A tyrosine at the start of an exposed β-strand is the landmark of this site on Spt5, a transcription elongation factor from Thermoprotei. Helices flank the strand, and a 63-residue minibinder is modelled against it. All structures and binding effects here, however plausible, are computed predictions and have not been measured.

The target sequence: MASNEVRREVSSQFAVLRTISGKELNVALVLELRATSESGIYGILIPPDVKGYIIVESDGLHSVQKVVKGVKHVRGRVAGSVTYEEVERLVKVRSPLEELKPGDVVEIVAGPFKGLKATVRTVNVSKNEVEVEILEAAYPLKVFLPGDNIKPAGKRW

The starting binder: MKKSKLIIWMPKEGKAPLLKKLEDKLEKKYGTEKFEEARKKGEKRRSRNGYFISLEIEEEDEN

Folding the sequences together gives this model.
């Protein structure tokens, strides 16, 4: 237990819990009571339009499994994890990619190409992914980027 | 018109980096006034160590 104190600053992740349908809030309230600074539980989300599941932000699935032990209306073990991008789609937060069209100019705001501008070639909203061609390269350079790594910069055409 | 409810709990003094990032995006999407209303609605639910956000999400039915 003492050896884990150094890892309190490790990145967080989302765990998925199955509940009895209609009991999501009840489970969340119990988890809220058990969420202490030592539990590794950072937060709880009940998604819209999805019955029988809740999402728990934590330092790891093990912490969630420990906290849910014996909790009523939890079905089975922790079902797994989901990415931040999957949760964005679950809660219907609109992706910037939904407004992009091929030919649009974007600015890259993260990753190794940060600060460069590029032209959109292909948009895959379901994967939150975009293929772009770097405008400032000496030859055609196409890359696939997560939607979170770009922002609209205007239209080239 | 289809309505659904998103509920988030976060600690008052802890960190929830992913949920906080999501909260910021939700506020941007729905606007500060609607988002603050959701926070006030969630605050009616008492929590010892944190707060709830209760946001009503409206979407057009596809049928």
């Amino acid at each position: 237990m003492a050896s884990n104190e150094v890892r309190r600053e490790v990145s967080s992740q989302f765990a998925v819990l199955r509940t009895i349908s209609g009991k999501e809030l009840n489970v969340a309230l119990v988890l809220e009571l058990r969420a202490t600074s030592e539990s590794g539980i950072y937060g709880i989300l009940i998604p819209p339009d999805v019955k029988g599941y809740i999402i728990v932000e934590s330092d790891g699935l093990h912490s969630v499994q420990k906290v849910v032990k014996g909790v009523k209306h939890v079905r089975g073990r922790v079902a797994g994890s989901v990415t931040y991008e999957e949760v964005e789609r679950l809660v219907k937060v609109r992706s910037p990619l939904e407004e992009l069209k091929p030919g649009d100019v974007v600015e890259i705001v993260a990753g190794p190409f940060k600060g460069l501008k590029a032209t959109v070639r292909t948009v895959n909203v379901s994967k939150n992914e975009v293929e772009v061609e770097i405008l400032e390269a000496a030859y055609p350079l196409k890359v696939f980027l997560p939607g979170d790594n770009i922002k609209p910069a205007g239209k080239r055409w | 018109m289809k309505k659904s409810k998103l509920i988030i709990w976060m600690p008052k003094e802890g960190k929830a980096p992913l949920l906080k990032k999501l909260e910021d995006k939700l506020e941007k999407k729905y606007g500060t006034e609607k988002f603050e209303e959701a926070r006030k609605k969630g605050e009616k639910r008492r929590s010892r160590n944190g707060y709830f956000i209760s946001l009503e999400i409206e979407e057009e039915d596809e049928n």

The binder's first strand pairs with the target's strand at Ile44 and Ile46, while its first helix lies over the target's Phe14, Glu57 and Tyr84. Each candidate is made from the incumbent, the best design so far, and its mutations are kept only if it comes out ahead.

What does P11R/L18R/F35M/N49H do to the starting design? It comes out ahead in the prediction and becomes the incumbent. Proline has no backbone NH to donate, whereas the binder's new Arg11 pairs its backbone with target Tyr42 and also hydrogen-bonds to the target backbone at Ala35 and Thr36. In the first helix, Arg18 adds hydrogen bonding to target Ser12, while binder positions 35 and 49 make little or no contact. Longer strand pairing is a likely benefit, though no mutation is tested alone.

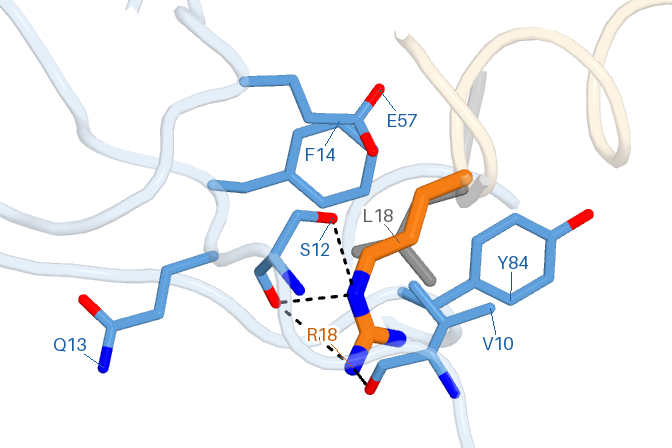
L18R near target Ser12, Phe14 and Glu57, with the old binder laid onto the new pose, the old side chain gray, the new one orange and target residues blue. Only one of the repeated predictions is pictured each time, with dashes for its possible hydrogen bonds; the text goes by what most predictions agree on, which may be fewer bonds.

How does I8M/K15R/L19I/E60H fare? The prediction puts it about level with the incumbent. Binder Ile19 covers the same patch as leucine did, around the target's Phe14, Ile44 and Leu45, and Met8 still rests on target Leu45. Binder Arg15 reaches target Tyr42, and His60 stays off the interface. These exchanges of one hydrophobic side chain for another appear tolerated.

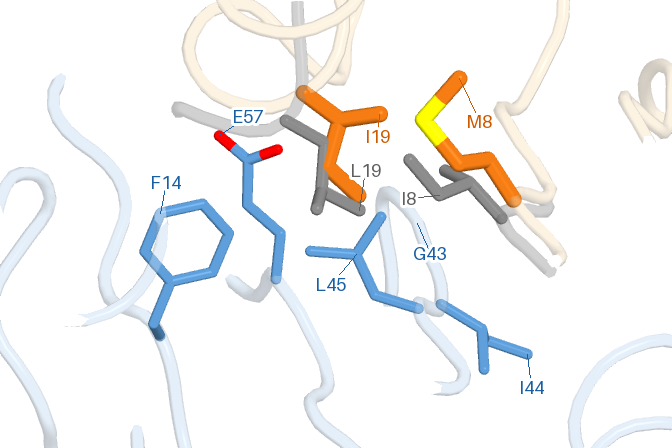
L19I and I8M beside target Phe14, Ile44, Leu45 and Glu57.

Is I7K/W9R/R18M/K29E an improvement? No, it comes out far behind in the prediction. The binder's Trp9 lay across target Glu32, Ala35, Gly43 and Ile44; arginine gives up most of that cover for contact with target Leu29 and a salt bridge to Glu32. Binder Met18 loses the hydrogen bonding to target Ser12, and Glu29 the bond to the backbone of target Lys92, while Lys7 preserves strand pairing. The missing ring is one suspect among several.

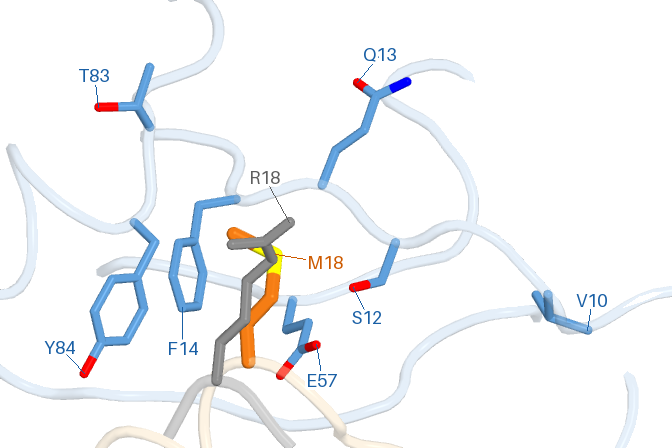
R18M among target Ser12, Gln13, Phe14, Glu57 and Tyr84.

Where does R11S/R18H/K29L/R45K land? It roughly ties with the incumbent. Binder Ser11 keeps the backbone pairing with target Tyr42, suggesting that this matters more than arginine's reach, and His18 hydrogen-bonds to the target's Ser12 and Glu57. Binder Leu29 lets go of target Lys92, and Lys45 retains only target Leu25, at no evident net cost.

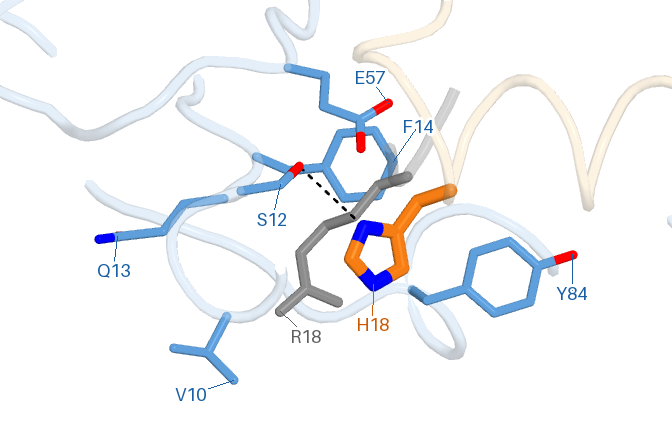
R18H with target Ser12, Phe14, Glu57 and Tyr84.

What if the first strand takes S4R/I7K/W9R/R11K? This candidate falls far behind in the prediction. The binder's Arg4 and Arg9 form salt bridges with target Asp49 and Glu32, but Arg4 also sits near the positive target Lys92, and tryptophan's broad packing is gone again. Binder Lys7 keeps its contacts, while Lys11 holds only the backbone pairing. Exposed salt bridges, which compete with water, may be poor payment for lost packing.

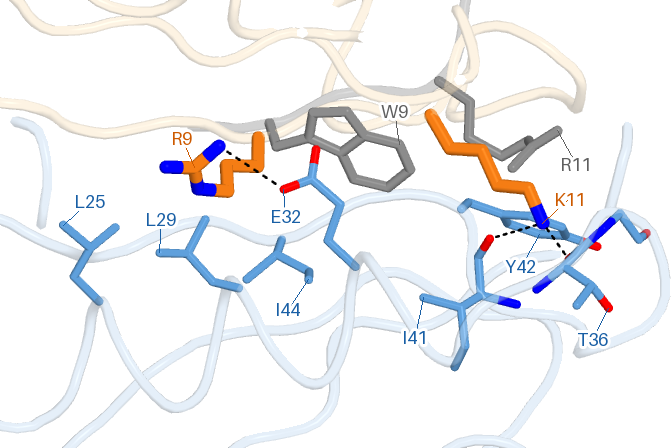
W9R and R11K along target Leu29, Glu32, Tyr42 and Ile44.

And I7F/M10E/R11S/R18N? It comes out far behind, and the binder cannot be placed reliably, so there are no new contacts to interpret. Ser11 has already been tolerated, which turns suspicion toward the other mutations. These put a ring where the binder met target Ile46, a charge near target Tyr42 and Gly43, and a short polar side chain by target Phe14.

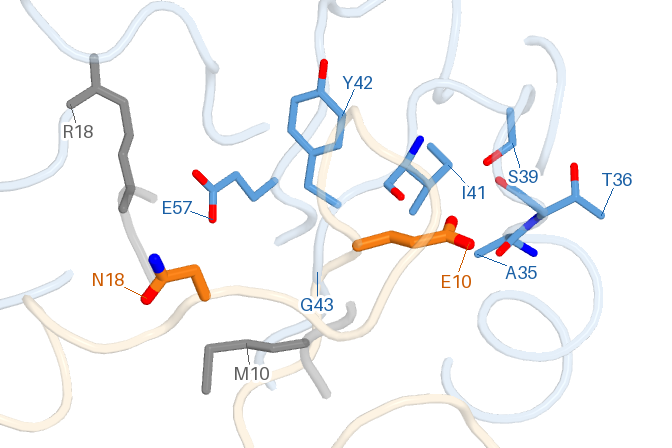
R18N and M10E, laid onto the earlier design's pose, near target Tyr42, Gly43 and Glu57.

Does I7R/R11S/A16P/R18E shift the balance? Hardly, as it comes out about even in the prediction. Binder Arg7 stays paired with target Ile46 and reaches Leu25, Ser11 stays paired too, and Pro16 leaves target Tyr42. Despite the charge reversal, binder Glu18 retains its backbone hydrogen bond to target Glu57. That bond needs no particular side chain, which may explain the tolerance.

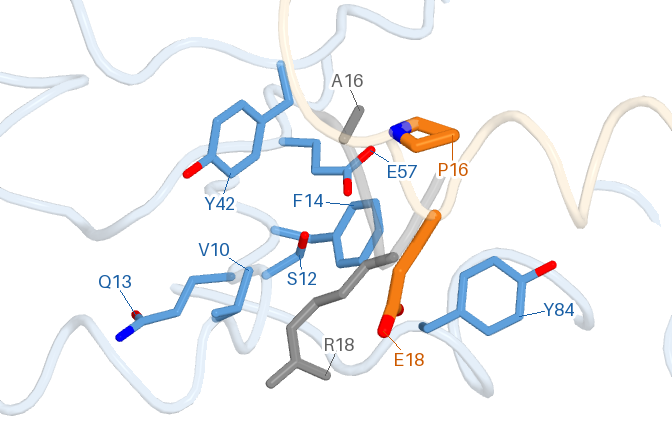
R18E and A16P beside target Ser12, Phe14, Tyr42 and Glu57.

What comes of adding aromatic rings with S4Y/I7Y/M10F/K15W? The candidate comes out behind in the prediction. Binder Tyr4 spreads over target Pro48, Asp49 and Lys92, and Trp15 over target Ser37 and Tyr42. Binder Tyr7 keeps isoleucine's contacts, and Phe10 only grazes the target. The contacts do not explain the setback.

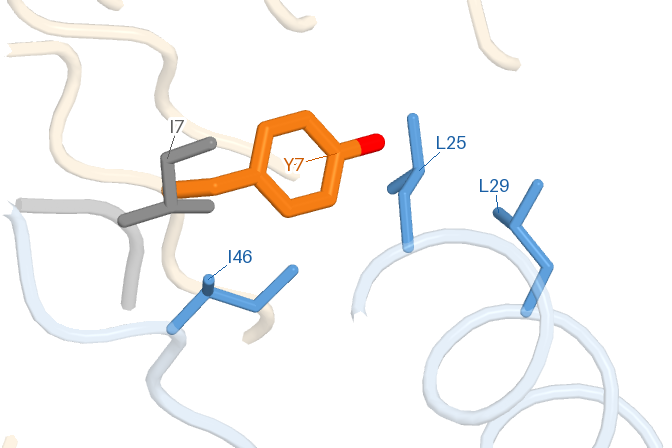
I7Y next to target Leu25, Leu29 and Ile46.

Can K5L/L6M/R11W/L22W displace the incumbent? It cannot, finishing behind in the prediction. Binder Trp22 touches more of the target, including Val87 and Val93, while positions 5 and 6 keep their contacts. However, Trp11 lacks arginine's hydrogen bonds to target Ala35 and Thr36, binder Trp9 loses target Ala35, and binder Arg18 no longer bonds to target Ser12. The added bulk may unsettle its neighbours.

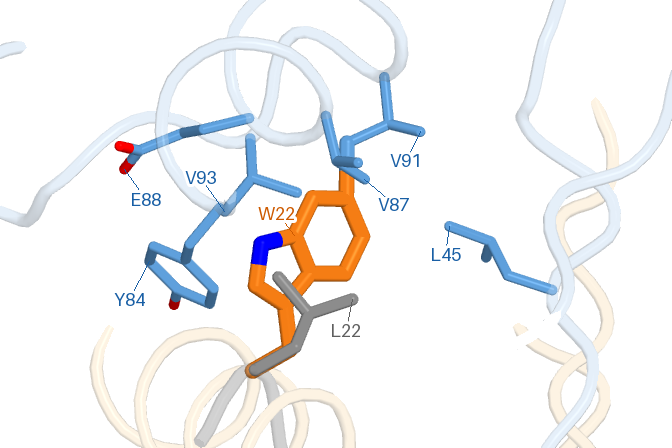
L22W against target Tyr84, Val87, Glu88, Val91 and Val93.

How about S4K/W9R/R11K/R18L? The prediction leaves it far behind. Binder Lys4 and Arg9 form salt bridges to target Asp49 and Glu32, Lys11 stays paired with target Tyr42, and Leu18 trades hydrogen bonding at target Ser12 for packing. Position 7 is unchanged this time, so the case grows that losing Trp9's flat surface is costly.

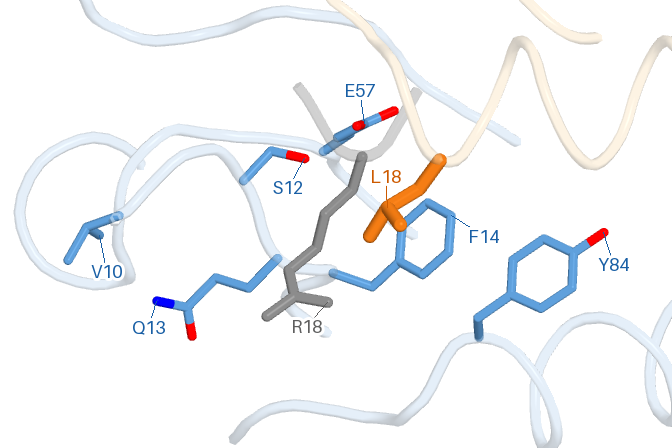
R18L among target Ser12, Gln13, Phe14, Glu57 and Tyr84.

What happens with L6F/I7K/R11I/K29E? It comes out far behind in the prediction. Binder Phe6 loses target Leu45, Glu29 loses the bond to target Lys92, and Lys7 stays paired. Binder Ile11 now leans on target Glu32 and Ala35, the very residues that Trp9 abandons as it shifts toward target Leu25 and Ile46. Displacing the tryptophan may therefore hurt much as removing it seems to.

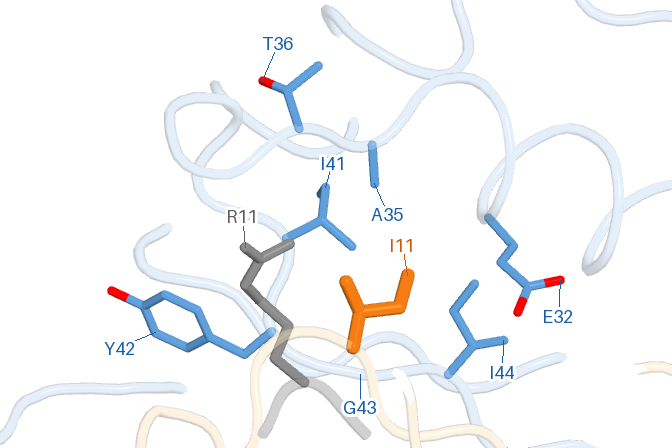
R11I near target Glu32, Ala35, Tyr42 and Ile44.

Does K5P/P17G/K29L/E59R make a difference? The prediction shows essentially none. On the binder's second strand, Arg59 turns a salt bridge with target Lys92 into a meeting of like charges, and binder Leu29 loses contact with the target. Binder positions 5 and 17 were marginal already. This rim of the interface seems forgiving.

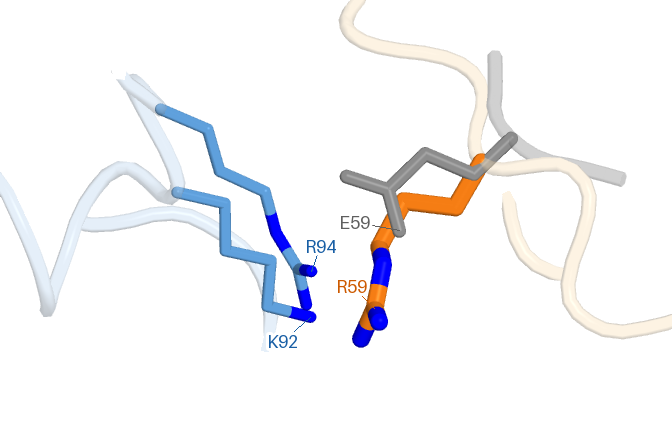
E59R near target Lys92 and Arg94, with the old binder laid onto the new pose.

Where does S4W/I7F/W9R/R45I finish? It ends far behind in the prediction. The binder's Phe7 and Arg9 no longer pair with target Ile46 and Ile44, Trp4 only skims target Pro48, and Ile45 scarcely reaches target Leu29. Much of the first strand has lost its hold, which plausibly accounts for the drop, though the blame cannot be divided.

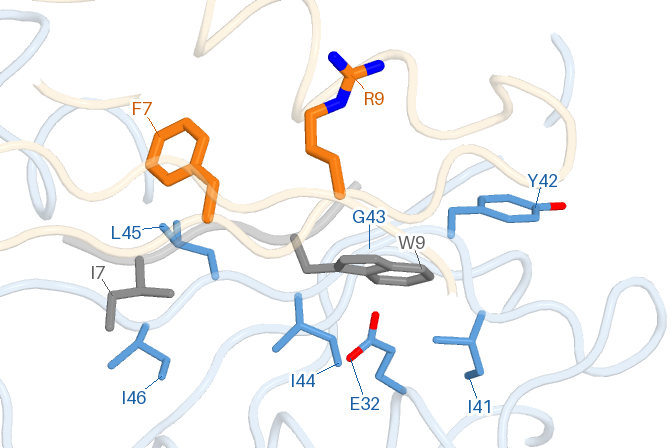
W9R and I7F beside target Glu32 and the strand through Ile44, Leu45 and Ile46.

What is the effect of K15I/L19R/L26Y/R48L? The candidate comes out far behind, with no dependable model of the complex. In the incumbent, Leu19 nestles against target Phe14, Ile44 and Leu45, and burying a charge there would probably be expensive even with target Glu57 nearby. The mutations at binder positions 15, 26 and 48 are more peripheral but could contribute.

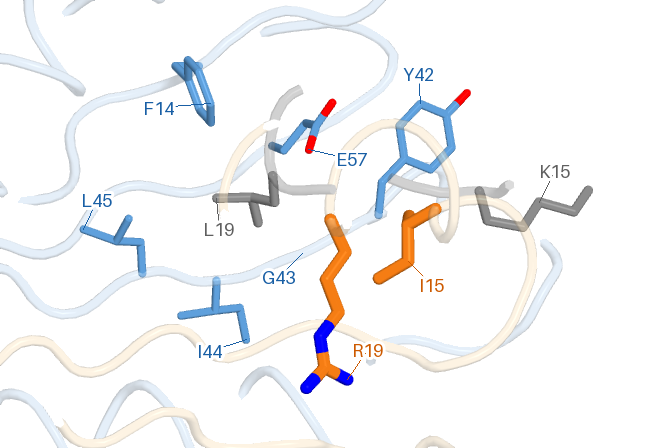
L19R and K15I, laid onto the earlier design's pose, by target Phe14, Tyr42, Leu45 and Glu57.

How does I7L/R45L/F52W/S54Y compare? It comes out ahead in the prediction and takes over as incumbent. On the binder's second strand, Trp52 keeps phenylalanine's contacts with target Leu29 and Glu32 and adds Ala28. Binder Leu7 preserves the pairing with target Ile46, Leu45 makes less contact than arginine did, and Tyr54 has no lasting contact. Fuller cover of the target helix is a reasonable explanation, but the mutations share the credit.

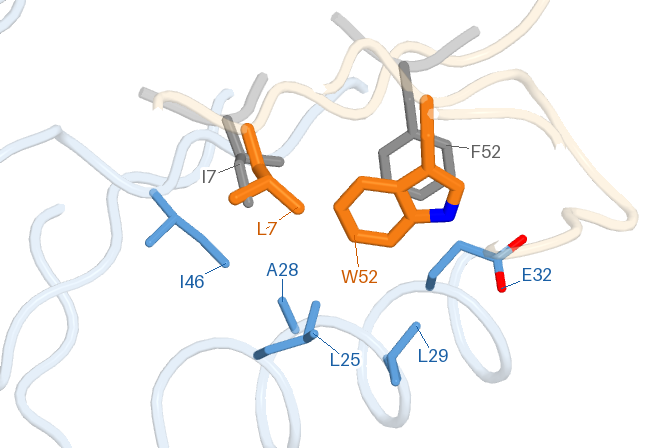
I7L and F52W against target Leu25, Ala28, Leu29, Glu32 and Ile46.

Does R11S/K15Q/R18H/H49K add anything? It draws about level with the new incumbent. Once more, binder Ser11 pairs with target Tyr42 and His18 bonds to target Ser12 and Glu57. In the binder's loops, Gln15 remains marginal, and Lys49 exchanges packing for hydrogen bonds to the target backbone at Leu33 and Ala35. Different polar arrangements seem to serve equally here.

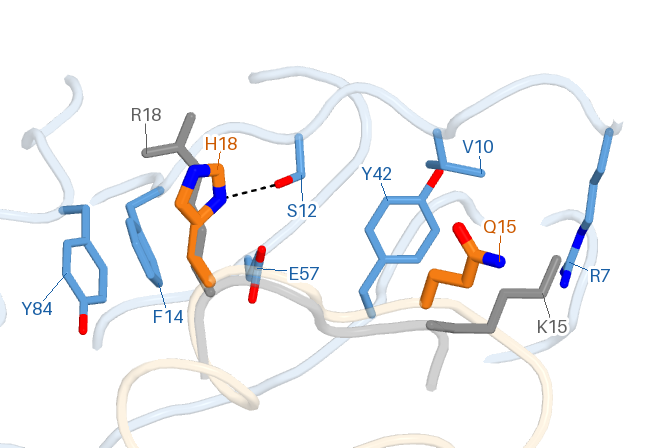
R18H and K15Q near target Val10, Ser12, Tyr42 and Glu57.

What follows from K5E/P17E/L19E/L22N? It comes out far behind in the prediction, and its placement is too uncertain to read. Binder positions 5 and 17 had little contact to lose, but Leu19 covered the patch at target Phe14, and Leu22 lay on target Tyr84, Glu88 and Val91. Making both leucines polar probably strips the helix of its hydrophobic face, and the new acids may repel target Glu57.

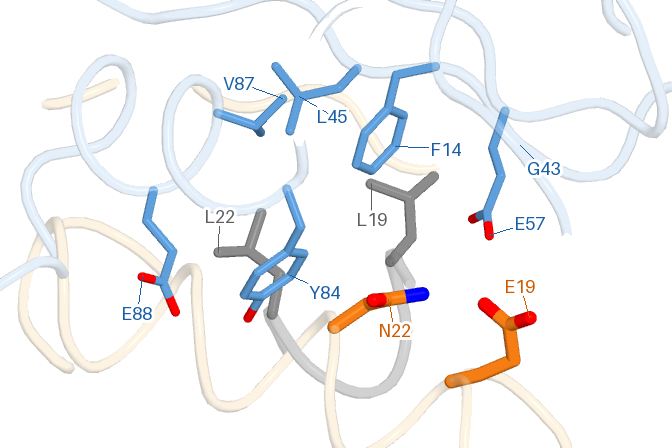
L22N and L19E, laid onto the earlier design's pose, among target Phe14, Leu45, Glu57 and Tyr84.

Which way does A16S/R18H/L19F/W52F go? Neither way, for the prediction is about even. Binder Phe19 fills leucine's patch without its backbone bond to target Glu57, which bonds to binder Ser16 and His18 instead. Binder Phe52 gives up target Ala28, so either tryptophan is dispensable there or the other mutations compensate.

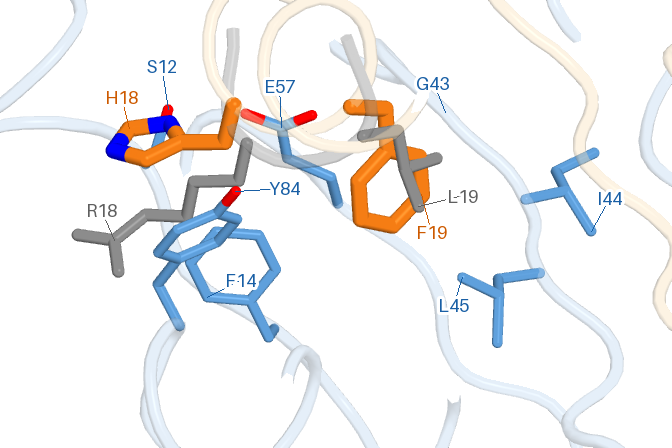
R18H and L19F with target Phe14, Leu45, Glu57 and Tyr84.

The best design overall carries P11R/L18R/F35M/N49H and I7L/R45L/F52W/S54Y. It comes out far ahead of the start in the prediction, with a confidently modelled interface.

Its sequence: MKKSKLLIWMRKEGKAPRLKKLEDKLEKKYGTEKMEEARKKGEKLRSRHGYWIYLEIEEEDEN

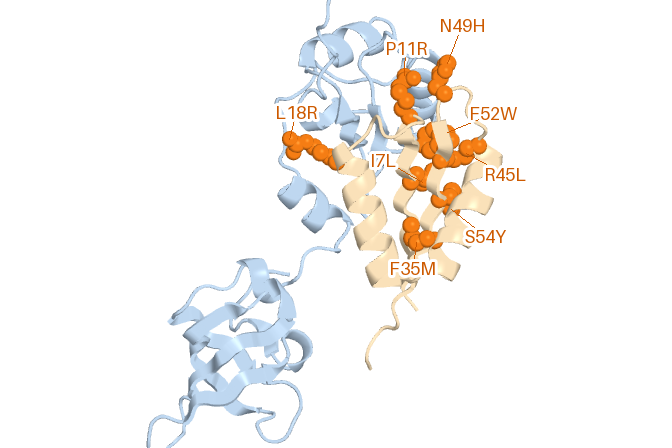
The whole final complex, with the target pale blue, the binder pale orange and side chains that differ from the start as orange spheres.

The predictions favor a binder that extends the target's sheet, pairing the backbone of its positions 7, 9 and 11 with target Ile46, Ile44 and Tyr42. Binder position 11 should offer a backbone NH, and arginine or serine serves. Position 9 favors tryptophan, seated between the target's strand and its Glu32 and Ala35. Position 7 accepts leucine, isoleucine or arginine, while leucine at 6 and isoleucine or methionine at 8 cover target Leu45.

On one side of that strand, the binder's helix does best with leucine, isoleucine or phenylalanine at 19, leucine at 22, and backbone hydrogen bonding to target Glu57; arginine, histidine and glutamate are all tolerated at binder position 18. On the other side, an aromatic residue at binder position 52 covers target Leu29.

Because mutations come in groups, the warnings are inferences. The predictions disfavor arginine at binder position 9, either charge at 19, lysine or an aromatic ring at 7, and bulky hydrophobic residues at 11. They favor preserving the paired strand and its hydrophobic flanks over adding salt bridges or large rings at the rim.